Mutations in an antibody Fv directed at a CPCC domain protein

The target was a cysteine-rich CPCC domain-containing protein from Bacillota.

Target sequence: MNSKVRCPVCGTEFKGGSFDDCPYCDWTYEFDDYTGMENDTDGVNPISLNQAKKLFSEGKNIWGDPLPPRK

Starting Fv, with heavy (HC) and light (LC) chains each numbered sequentially: VH: QVQLVQSGAEVKKPGASVKVSCKASGYTRFPKVIHWVRQAPGQGLEYMGWINTYSGRTNYAQKFQGRVTMTRDTSISTVYMEVRRLRSDDTAVYYCATLNSGDHVWGQGTLVTVSS VL: DIVMTQSPSSLSASVGDRVTITCRASQNINNDLHWYQHEPGKAPKLLIYAADDLAGGVTSRFSGSGSGTDFTLTISTLQPEDFATYYCLQNYKDPFTFGGGTKVDIK

All structures and changes in binding described here came from computation, not from experiment.

The first variant combined LC N30R in CDR-L1 with LC D94E in CDR-L3 and gave a predicted gain. LC N30 had made no lasting contact, whereas the longer, positively charged arginine hydrogen-bonded to target S18 and formed a salt bridge with target D32. LC position 94 went from grazing target F19 to sitting near the like charge of target E30. The arginine seemed the likelier source of the gain, but both mutations were carried forward as the working design.

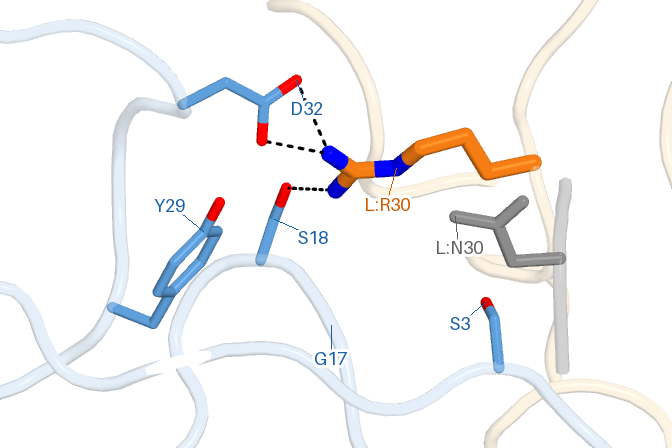
LC N30R is shown near target S18 and D32, with the old side chain in gray, the new one in orange and target residues in blue. Dashes in these pictures mark polar contacts in a single prediction; some don't hold up in repeat predictions, and the text doesn't count them.

HC R29I in CDR-H1, together with LC D52L in CDR-L2, was predicted to diminish binding sharply. Isoleucine still lay against target W63 but lacked the arginine's salt bridge to target D65. Leucine exchanged a hydrogen bond to target N2 and a salt bridge to target K15 for nonpolar contact with target M1 and N2. HC N52 also lost a hydrogen bond to the target backbone. Polar contacts had gone on both chains, so neither mutation could be singled out.

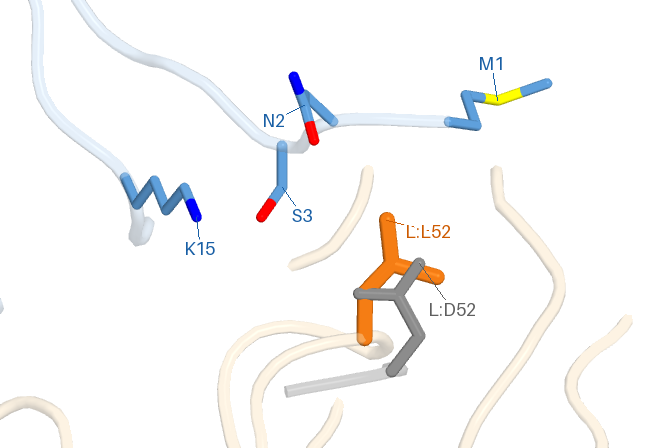
LC D52L is shown beside target M1, N2 and K15.

A variant carrying LC D32H in CDR-L1 and LC E94I ranked lower. The aspartate had hydrogen-bonded to both the backbone and side chain of target S18, while histidine merely rested against that loop residue. Isoleucine removed the like-charge pairing with target E30 but found no contact of its own. Any relief there was presumably outweighed by the lost hydrogen bonds.

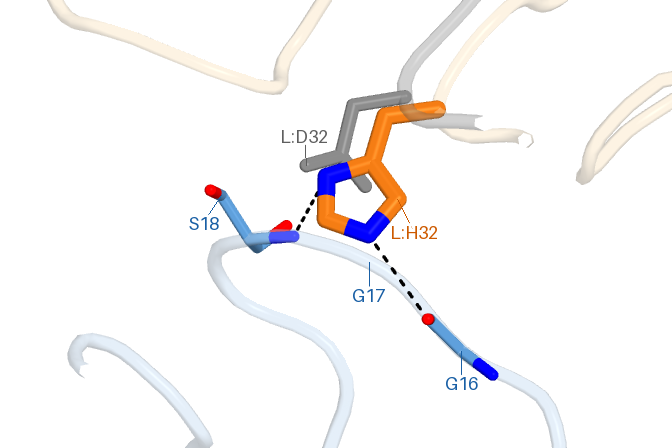
LC D32H is shown with target G16, G17 and S18.

HC Y54V, in CDR-H2, brought a predicted loss. Tyrosine had spanned target P46 and W63, and the shorter valine reached only the proline. The salt bridge from HC K32 to target D26 disappeared as well. Proline and tryptophan both offer ring surfaces to an aromatic partner, which probably explained the preference for tyrosine.

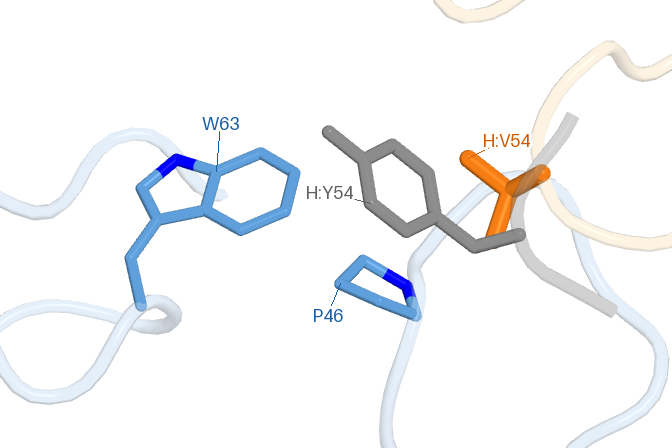
HC Y54V is shown with target P46 and W63.

The CDR-L2 pair LC A51R and LC D52N left predicted binding about the same and was not adopted. Arginine hydrogen-bonded to the backbone of target M1, which alanine had not reached. Asparagine kept the hydrogen bond to target N2 but, being neutral, gave up the salt bridge to target K15. Elsewhere, HC R57 paired with target D42. These changes may have offset one another.

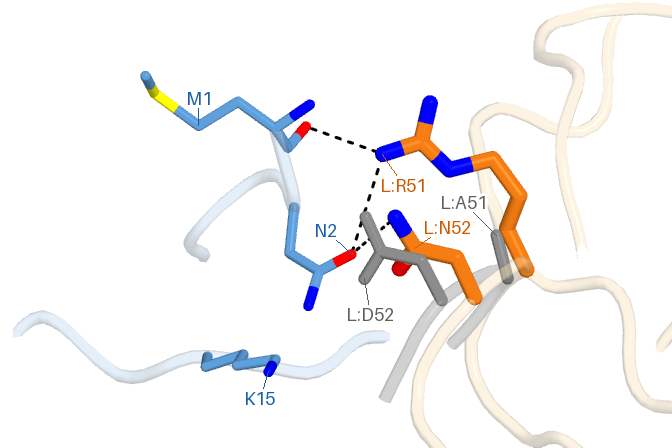
LC A51R and LC D52N are shown near target M1, N2 and K15.

With HC N100F in CDR-H3 and LC R30W, the Fv was expected to be a weaker binder. Phenylalanine contacted target F19 at the expense of the asparagine's hydrogen bond to target D21. Tryptophan made no consistent contact, forfeiting the arginine's links to target S18 and D32. One new aromatic contact apparently did not repay the polar losses, although the share of each mutation was unresolved.

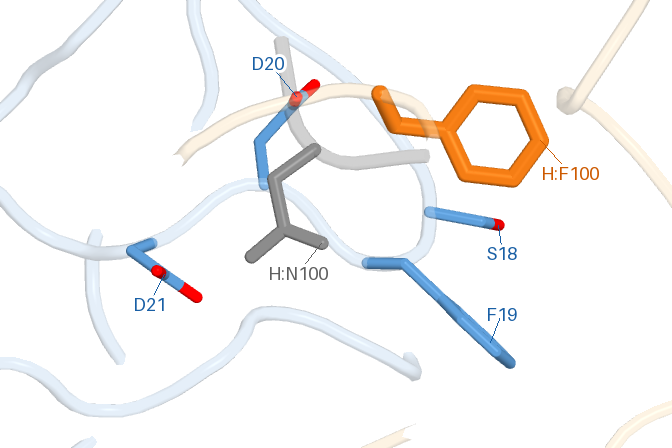
HC N100F is shown among target S18, F19, D20 and D21.

LC N31I in CDR-L1 and LC Y92R in CDR-L3 were together predicted to boost binding. Both original residues had only skimmed the target. Isoleucine settled against target S3, K15 and G16, while LC R92 formed a salt bridge with target D32 and hydrogen-bonded through its backbone to target S18. LC R30 left target D32 and bonded to the backbone of target N2 and G16, and HC K32 gained contact with target I62. The two arginines thus served different parts of the target, a plausible advantage. Both mutations joined the working design, with their separate contributions unknown.

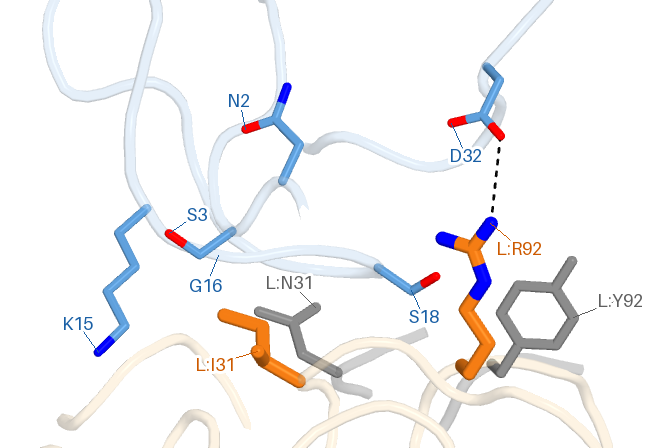
LC N31I and LC Y92R are shown with target S3, K15, G16, S18 and D32.

The single mutation HC N100K ranked below the working design. Asparagine had hydrogen-bonded to target D21 and the backbone of target F19, and lysine replaced these bonds with a salt bridge to target D21. LC R30 also lost its bonds to the backbone of target N2 and G16, and HC K32 slipped off target I62. Despite its complementary charge, the longer side chain may have disturbed the fit of the wider interface.

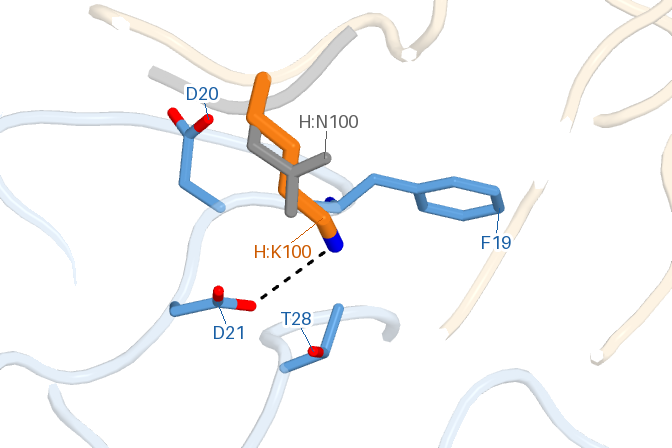
HC N100K is shown with target F19, D20, D21 and T28.

Pairing HC S55Y in CDR-H2 with LC D52G produced a predicted loss. Serine had scarcely reached target T41, whereas tyrosine lay against target T41, P46 and I47 and hydrogen-bonded to the proline's backbone. Glycine, having no side chain, abandoned the salt bridge to target K15. That removal was the more obvious cost, though the pairing could not establish it as the cause.

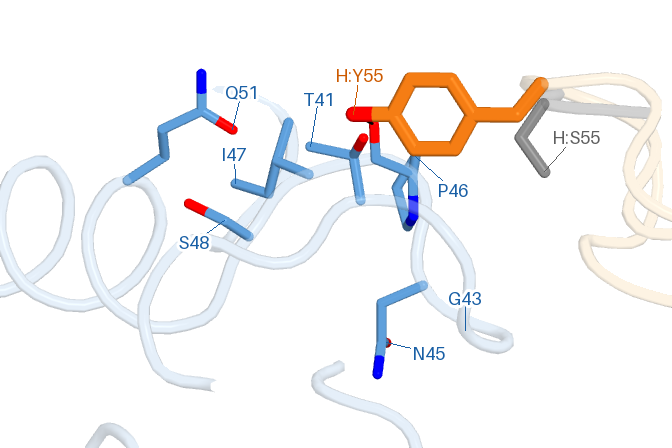
HC S55Y is shown near target T41, P46 and I47.

A much weaker binder was expected from HC S101I in CDR-H3 combined with LC D32N. Isoleucine preserved the serine's backbone hydrogen bond to target D20 and added side-chain contact there. LC position 32 was by now only loosely touching target G16, G17 and S18, with either residue. LC R30 lost its bond to the backbone of target G16, while HC N52 gained one to that of target V44. These modest shifts did not explain so large a drop.

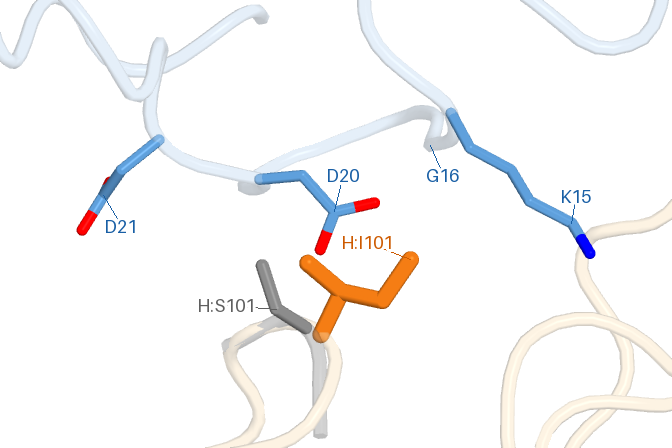
HC S101I is shown with target K15, G16, D20 and D21.

LC D32Y alone led to a large predicted loss. The ring pressed against target G16 and G17, which the aspartate had only brushed. Although HC R57 and S101 picked up contacts, neighboring LC R30 lost its bond to the backbone of target G16, and LC I31 lost contact with target K15. Bulk may have crowded this loop, and the negative charge may also have mattered, since every variant replacing this aspartate, even with the similarly sized asparagine, ranked lower.

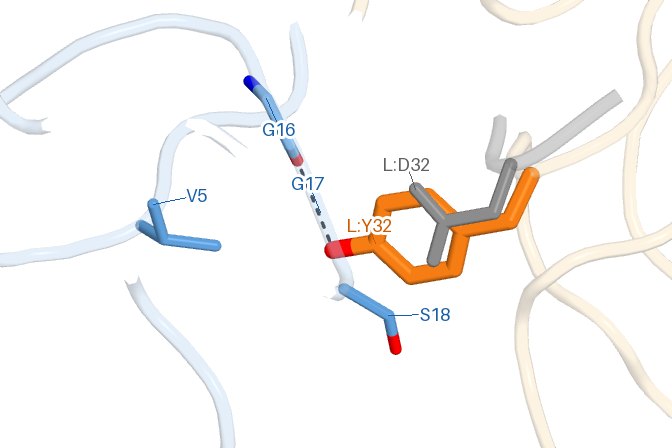
LC D32Y is shown beside target G16, G17 and S18.

HC R29E and HC R57Y, the latter in CDR-H2, made no appreciable difference to predicted binding and were not retained. Glutamate stayed against target W63 but turned the salt bridge with target D65 into a like-charge encounter. Tyrosine contacted target D42, as arginine had. Unless the tyrosine compensated, the bridge to target D65 was worth little, and its removal was unlikely to account by itself for the earlier drop with HC R29I and LC D52L.

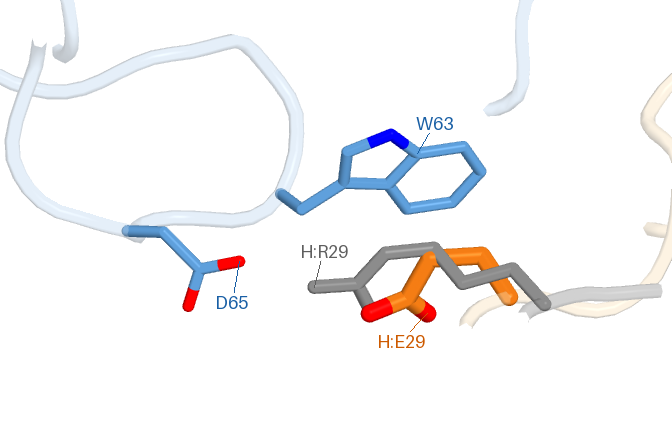
HC R29E is shown with target W63 and D65.

HC N52A, in CDR-H2, ranked higher and entered the working design. Asparagine had hydrogen-bonded to the backbone of target G43 and N45, whereas alanine made nonpolar contact with target V44. HC S55 now met target D42 and bonded to the backbone of target G43, and the backbone of LC A50 bonded to target K15. HC K32 lost its contacts with target D26's charge and target I62, and HC N100 its bond to target F19. The small methyl group probably let the loops fit together more snugly, repaying the bonds surrendered.

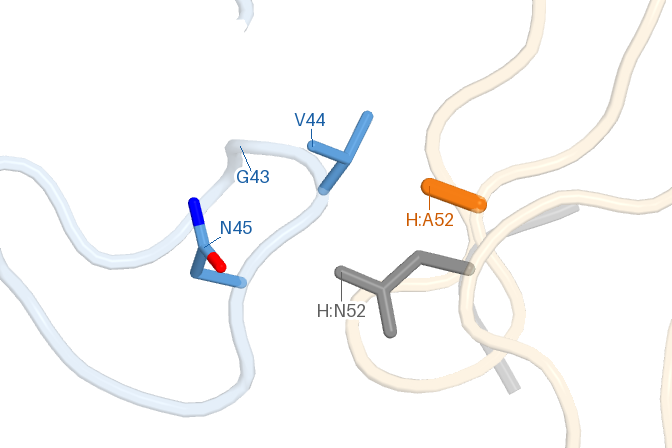
HC N52A is shown against target G43, V44 and N45.

Predicted binding was essentially unchanged by LC F96I in CDR-L3, and phenylalanine was kept. Both side chains lay against target F19, suggesting that hydrophobic contact sufficed here without an aromatic ring.

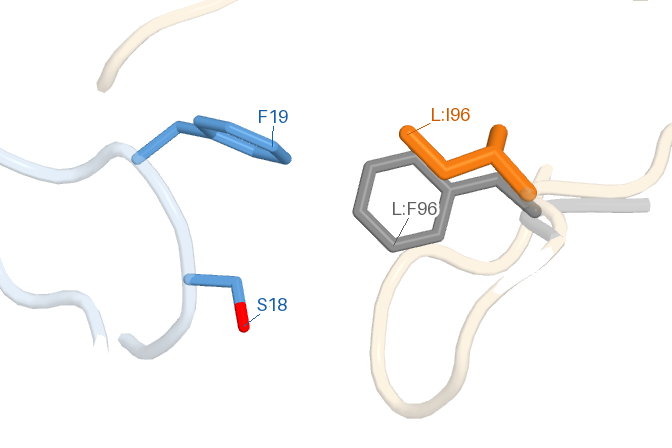
LC F96I is shown with target S18 and F19.

HC H35F in CDR-H1, made with HC N100L, was predicted to diminish binding. Phenylalanine contacted target F19 as histidine had. HC N100 now only grazed target F19, D20 and D21, and leucine grazed just the first two. HC S101 gained a bond to the backbone of target D21, but HC K32 lost its close fit against target T28, and LC N91 a hydrogen bond to target S18. The cause was unclear, though no variant replacing HC N100 had matched the working design.

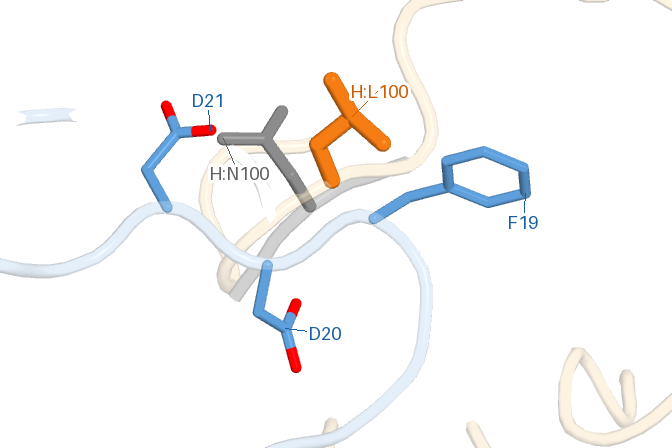
HC N100L is shown near target F19, D20 and D21.

On its own, HC S55Y ranked about level with the working design and was not kept. Tyrosine traded the serine's hydrogen bonds to the backbone of target D42 and G43 for one to that of target P46, and lay against target T41, D42 and P46. This even exchange pointed toward LC D52G as the cause of the earlier paired loss, although HC N52A had since altered the surroundings.

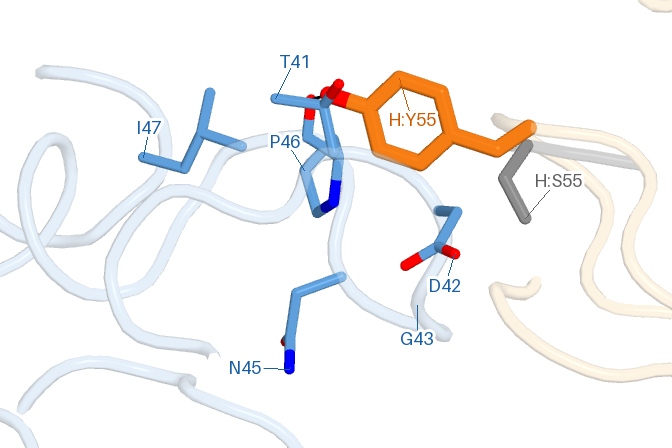
HC S55Y is shown with target T41, D42, G43 and P46.

The best design carried HC N52A with LC N30R, N31I, Y92R and D94E. It ranked far above the starting Fv, and its interface was predicted with confidence.

Final sequences: VH: QVQLVQSGAEVKKPGASVKVSCKASGYTRFPKVIHWVRQAPGQGLEYMGWIATYSGRTNYAQKFQGRVTMTRDTSISTVYMEVRRLRSDDTAVYYCATLNSGDHVWGQGTLVTVSS VL: DIVMTQSPSSLSASVGDRVTITCRASQNIRIDLHWYQHEPGKAPKLLIYAADDLAGGVTSRFSGSGSGTDFTLTISTLQPEDFATYYCLQNRKEPFTFGGGTKVDIK

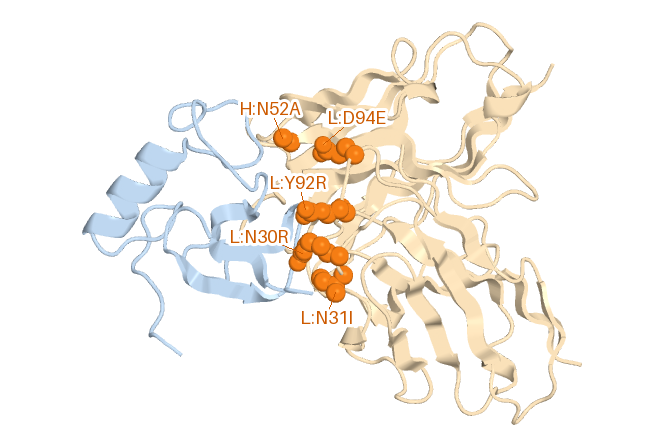
The final complex is shown with the target in pale blue, the Fv in pale orange and the side chains that differ from the start as orange spheres.

Overall, the predictions favored a binder that covered target F19 and V44 with largely nonpolar groups, supplied by HC V33, H35 and W50, a small alanine at HC position 52, and either phenylalanine or isoleucine at LC position 96. They preferred an aromatic HC Y54 across target P46 and W63. Nearby, HC K32 hydrogen-bonded to target D26 and T28, and the backbone of HC S101 to target D20.

On the light chain, the favored combination placed LC R30 on the backbone of target N2, S3 and G16, a hydrophobic LC I31 against target S3 and K15, LC N91 on target S18, and a positive LC R92 opposite target D32. LC D52 and D53 supplied negative charge to target K15, though losing the former's charge was tolerated alongside LC A51R.

The predictions argued against shortening HC Y54 to valine, putting larger side chains at HC N100, or replacing LC D32, especially with tyrosine. They gave no general reward for extra contacts, and favored side chains that fitted while leaving their neighbors well placed.